# Fitting a minibinder to a helical face of a barstar-like protein

The target is a barstar (barnase inhibitor) domain-containing protein from Pseudomonadota, and the sequence used here may be just one domain of it. Its binding site lies across helices that carry acidic side chains beside a patch of small and large hydrophobic ones.

Target sequence: MSDLCRRLQNVQEAGVYRLNCPLADLRESAAECGFAMFEADIAAASGKGEVLAELARAIAAPDWFGHNWDALADTLGDLSWRPAPGYVLLLHGESSGEPRLDNVLDATVSFWELQHKAFWVFFA

Starting minibinder, 67 residues long: HVSEEEIKRVLRIAFRAALREARKLEGSSVVKLFYEIKDGVLYIILLYRDENGEPDEIVKSEPLKPN

Nothing was tested at the bench; both the structures and the effects on binding are a model's predictions.

At the start, the binder's first helix set arginines against the target's D70 and D74, and hydrophobic side chains against its A107 and F111. A loop and the first strand then ran past target N103, S110 and L114. Each round made one or more swaps in the reference, meaning the best design so far. All target residues named below are numbered 69 or above, and lower numbers belong to the binder.

## The two ends of the helix

Round 1 made the swap R23->N. Binder R23 had formed a salt bridge with target D70, while also sitting near the positive charge of target R100. Predicted affinity was far higher, and this variant became the reference. N23 rested against R100, made a backbone hydrogen bond with it and also hydrogen bonded to N103, while binder R20 took up contact with D70. A compact, neutral side chain probably fitted this spot better and relieved the repulsion.

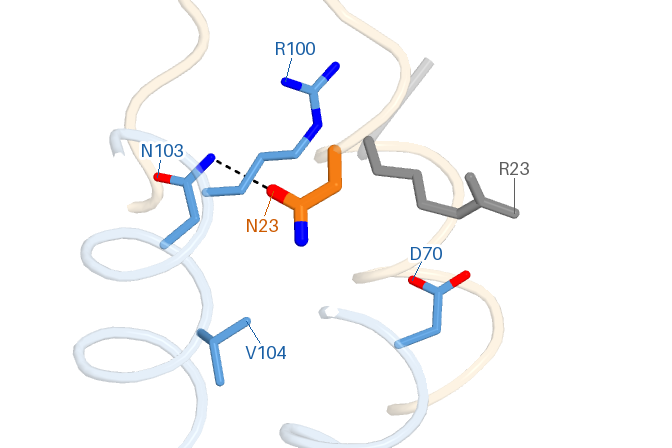
R23->N beside target D70, R100, N103 and V104, with the old side chain in gray, the new one in orange and target residues in blue. Dashes in these pictures mark polar contacts in a single prediction; some don't hold up in repeat predictions, and the text doesn't count them.

Toward the other end of the helix, round 2 tried L11->Y on a leucine that only grazed target F111, L114 and Q115. The swap left predicted affinity far lower. The model could not place the binder with confidence, so there were no new contacts to read, but the ring may have been too bulky for the space.

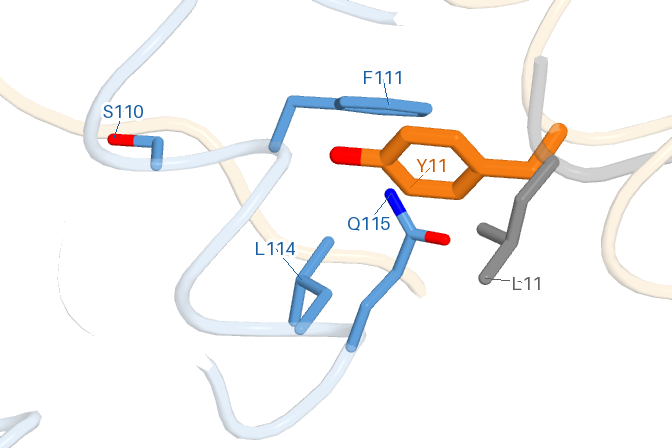
L11->Y with target S110, F111, L114 and Q115.

## Around the loop and the first strand

Round 3 combined N23->R, S28->A and S29->R. In the reference, N23 contacted target R100 and N103, S28 in the loop hydrogen bonded to N103, and S29 on the strand hardly reached that residue. Predicted affinity was about the same, so the reference stayed. R23 regained its salt bridge with D70, A28 kept a backbone hydrogen bond to N103, and R29 both bonded to N103 and paired with D106. Those gains at position 29 may have offset the return of R23, though S29->R was never tried alone.

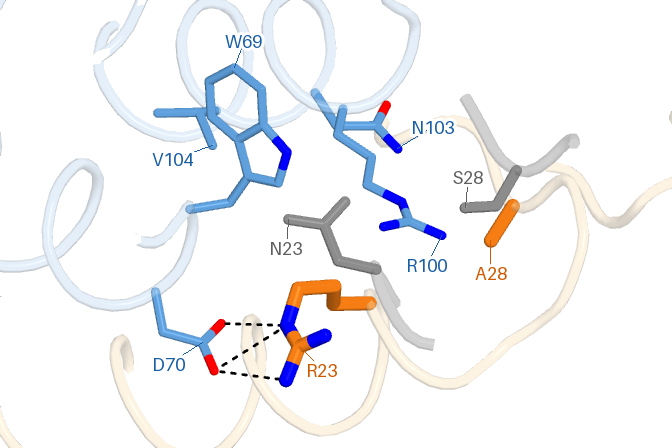
N23->R and S28->A near target W69, D70, R100, N103 and V104.

Round 4 brought L11->F, R16->N and V30->H together. L11 lay at the edge of the target's hydrophobic patch, and R16 formed a salt bridge with D74. V30, on the strand, sat against N103, D106 and A107, with a backbone hydrogen bond to N103. The result was far lower predicted affinity, with no reliable placement of the binder. Crowding by either ring or loss of the salt bridge could have been responsible.

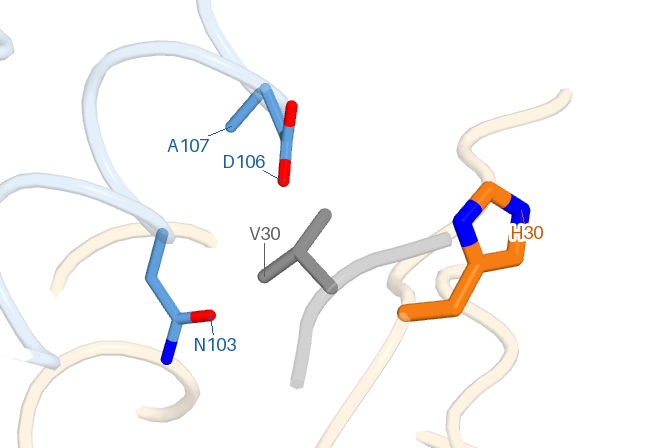
V30->H laid onto the earlier design's pose, with target N103, D106 and A107.

In round 5, V30->L added one carbon to that same valine over target N103, D106 and A107. Predicted affinity came out far lower. L30 kept the backbone bond and still touched D106 and A107, but it no longer packed against N103, which also lost hydrogen bonds from binder N23 and S28. Valine is short and well suited to strands, and it probably let this segment lie closer to the target.

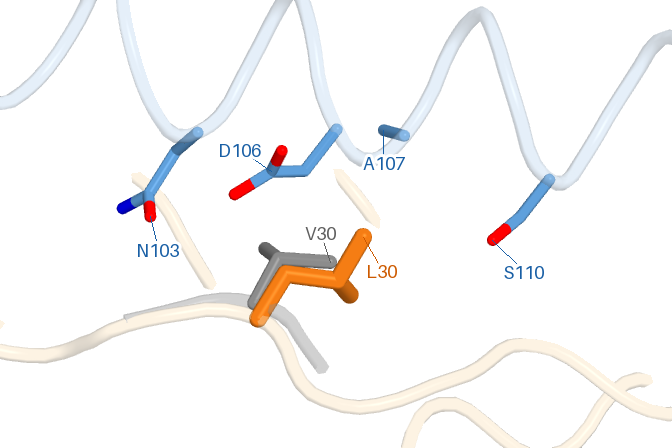
V30->L next to target N103, D106, A107 and S110.

Round 6 tested S28->A alone, at a serine that bonded to target N103 through both backbone and side chain. Predicted affinity was essentially unchanged, and the reference kept its serine. A28 preserved the backbone bond, which suggests that the hydroxyl added little.

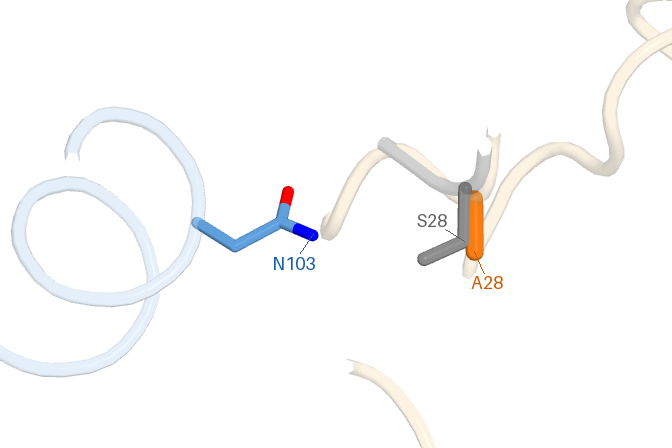
S28->A beside target N103.

## Along the helix face

Round 7 made the swap F15->I in the middle of the helix, where the phenylalanine lay on target A107 and F111. This gave far lower predicted affinity, and the model found no convincing bound arrangement. A broad ring can cover a small alanine and meet a neighboring aromatic, which the shorter, branched isoleucine probably could not do.

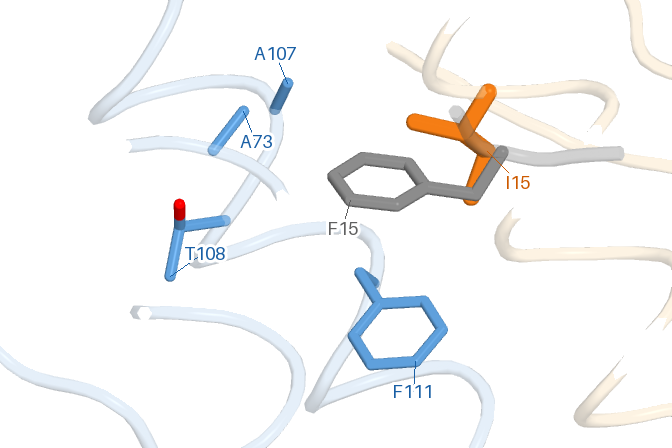
F15->I among target A73, A107, T108 and F111.

With N23->W, round 8 replaced the asparagine that engaged target R100 and N103. Predicted affinity fell a long way. W23 touched W69, D70, R100 and V104 and kept the backbone bond to R100, but binder L19 lost its contact with V104, and S28 and V30 loosened their hold on N103. The large ring seems to have made its own contacts at the expense of its neighbors.

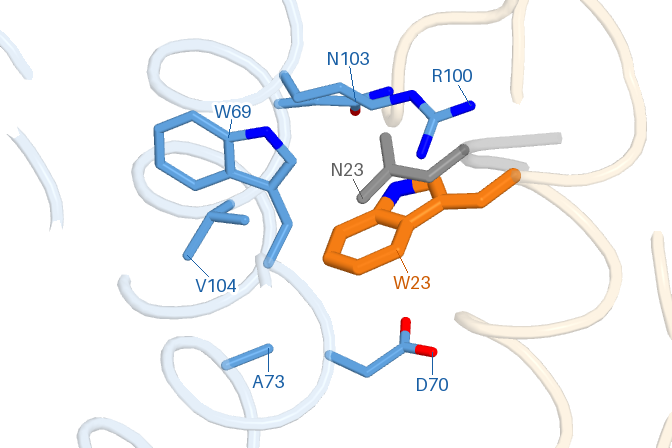
N23->W with target W69, D70, A73, R100, N103 and V104.

Round 9 changed the helix with A22->F, the first strand with F34->R and the second strand with I44->L. Neither A22 nor I44 had any steady contact with the target, and F34 only brushed L114. Together the swaps gave far higher predicted affinity, and all three joined N23 in the new reference.

F22 now lay against target N103, while R34 and L44 hardly reached L114. Elsewhere, binder L11 settled onto F111, L19 moved from V104 to A73, and N23 gained a hydrogen bond to D70 as R20 lost its salt bridge there. F22 offers the most visible explanation, but the strand swaps may have adjusted the binder's own fold, so none can be credited alone.

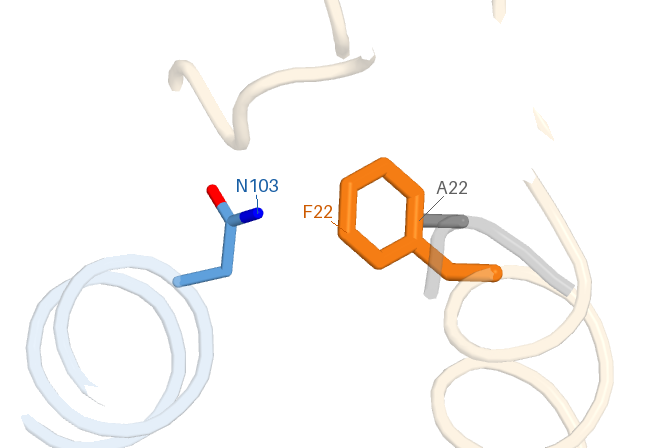
A22->F beside target N103.

## The acidic edge and the hydrophobic patch

Round 10 applied R16->K, R20->K and V30->L. R16 had paired with target D74, R20 had leaned on D70, and V30 had covered N103, D106 and A107. Predicted affinity was far lower than the reference's. Both lysines still touched their acidic partners, but the salt bridge from position 16 was gone, and L30 lost both its packing and its backbone bond with N103. Given round 5, V30->L could account for much of the drop, leaving the cost of the lysines uncertain.

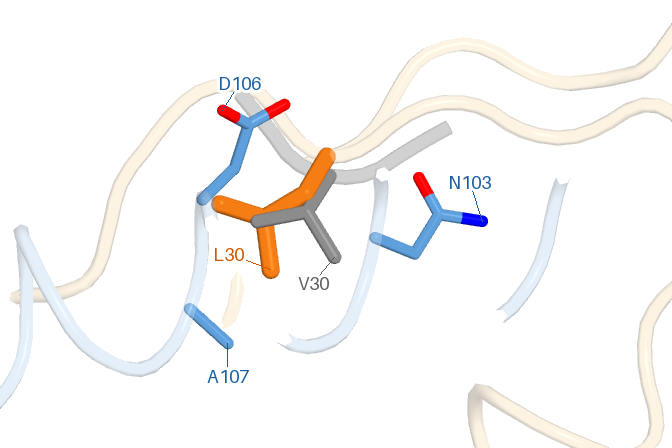
V30->L with target N103, D106 and A107.

In round 11, L19->A trimmed a helix side chain that rested on target A73 and A107. There was little change in predicted affinity, and the swap was not carried forward. A19 only skimmed D70 and A73, so leucine's contacts had apparently been worth little, or alanine's strong preference for helices made up for them.

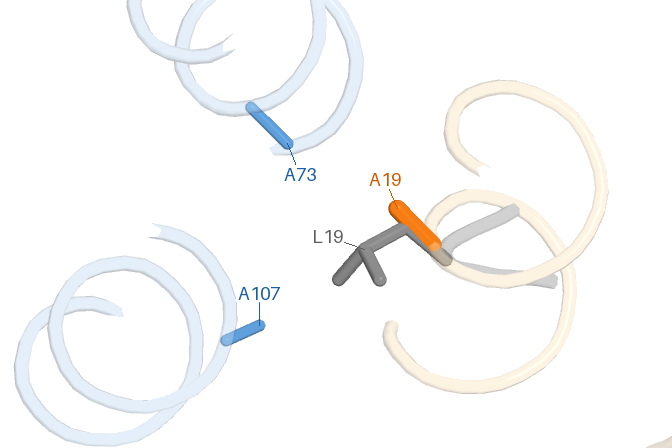
L19->A opposite target A73 and A107.

Round 12 tried L11->F by itself, with L11 now seated against target F111. Predicted affinity dropped sharply, and the binder's position became uncertain. Since tyrosine had behaved the same way, the likely problem was the size and rigidity of an aromatic ring, with or without a hydroxyl.

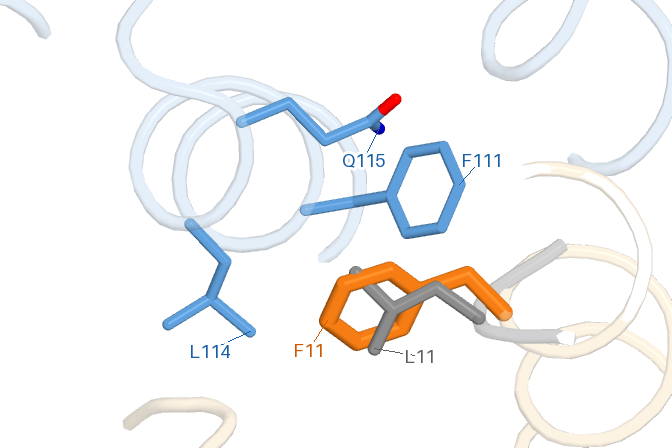
L11->F near target F111, L114 and Q115.

Round 13 repeated F15->I in the current reference, where F15 still covered target A107 and F111. Once again predicted affinity was far lower, with no dependable model of the complex. The swaps from round 9 had evidently not reduced the binder's reliance on this ring.

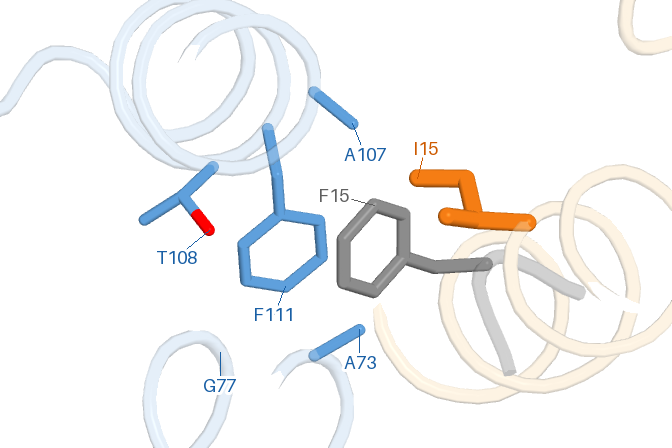
F15->I with target A73, G77, A107, T108 and F111.

Round 14 joined F15->D to two loop swaps, L25->V and E26->D. F15 lay on the target's hydrophobic patch, L25 made a backbone hydrogen bond to R100, and E26 had only a glancing contact with that arginine. The variant had far lower predicted affinity and could not be placed reliably. Putting a charge against A107 and F111 is a plausible cause, although the loop swaps may have contributed.

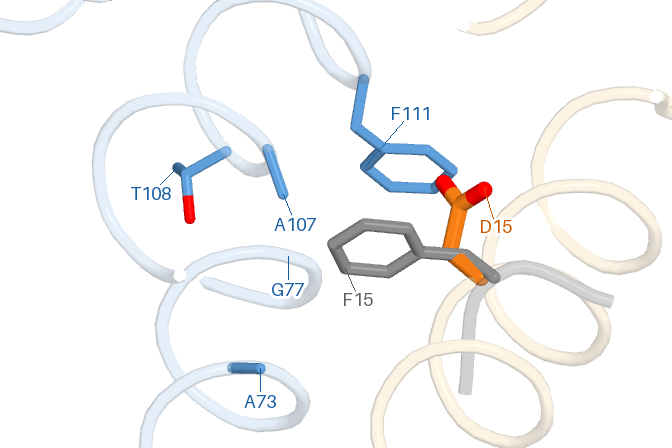
F15->D laid onto the earlier design's pose, with target A73, G77, A107, T108 and F111.

## Side chains facing target V104 and A107

Round 15 tried N23->L, where the asparagine had a hydrogen bond to target D70 and a backbone bond to R100. Predicted affinity held about level, and N23 stayed in the reference. L23 exchanged those bonds for packing against W69, D70, R100 and V104. Taken with the arginine and tryptophan variants, this suggests that moderate size mattered more here than polarity.

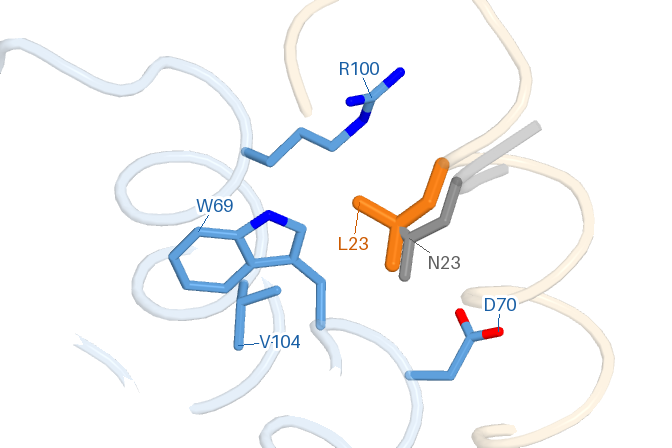
N23->L among target W69, D70, R100 and V104.

On the first strand, round 16 made the swap L33->A. The leucine had spread across target A107, S110, F111 and L114, with a backbone hydrogen bond to S110. Predicted affinity was lower. A33 retained only the backbone bond, and contacts shifted along the helix, where L11 came away from F111 and L19 from A73. The leucine probably both covered hydrophobic surface and helped seat the helix.

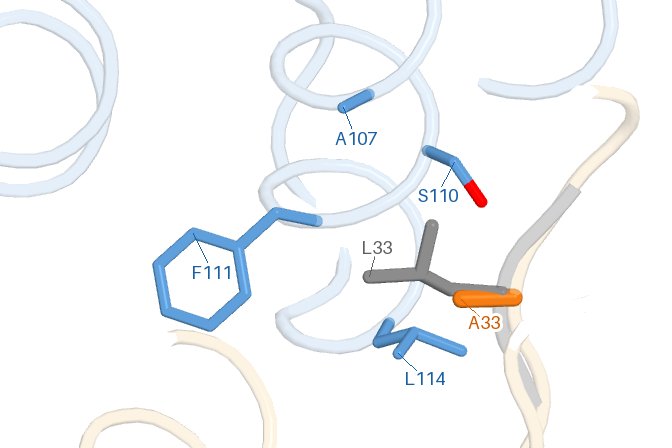
L33->A facing target A107, S110, F111 and L114.

Round 17 introduced L19->M at the leucine lying on target A73 and A107. Predicted affinity was higher, making this the new reference. M19 kept both contacts and added V104. Alanine had roughly matched leucine here, so the gain likely came from methionine's long, flexible chain filling space that neither had filled.

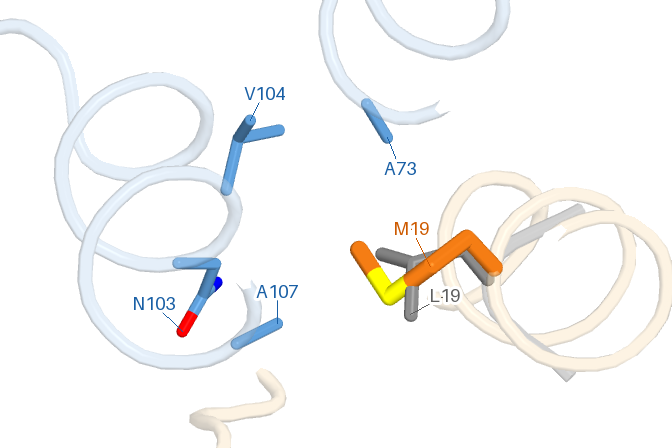
L19->M with target A73, N103, V104 and A107.

## The whole interface

The best design in the series came from round 17 and carried L19->M, A22->F, R23->N, F34->R and I44->L. Its predicted affinity was far higher than the starting design's, and its interface was modelled with confidence.

Its sequence: HVSEEEIKRVLRIAFRAAMREFNKLEGSSVVKLRYEIKDGVLYLILLYRDENGEPDEIVKSEPLKPN

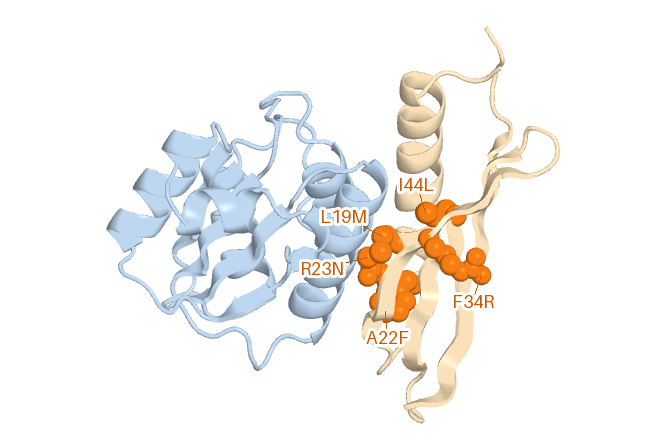
The whole final complex, with the target in pale blue, the binder in pale orange and the side chains that differ from the start as orange spheres.

The predictions favor a binder that covers target A107 and F111 with closely fitted hydrophobic side chains. The binder's F15, V30 and L33 appear to carry the interface, calling for an aromatic ring at 15, a short branched residue at 30 and more bulk than alanine at 33. Around them, the model prefers methionine at 19 to reach V104, leucine at 11, and a neutral, medium-sized residue such as asparagine or leucine at 23. F22, R34 and L44 are favored as a set.

At the rim, the best design paired binder R12 and R16 with the target's acidic D74 and D78 patch and made backbone hydrogen bonds to R100, N103 and S110, though no round isolated the value of those contacts. The predictions argue against aromatic rings at 11, isoleucine or probably a charge at 15, tryptophan at 23, and anything larger than valine at 30. They also disfavor arginine at 23, next to target R100, unless other swaps compensate.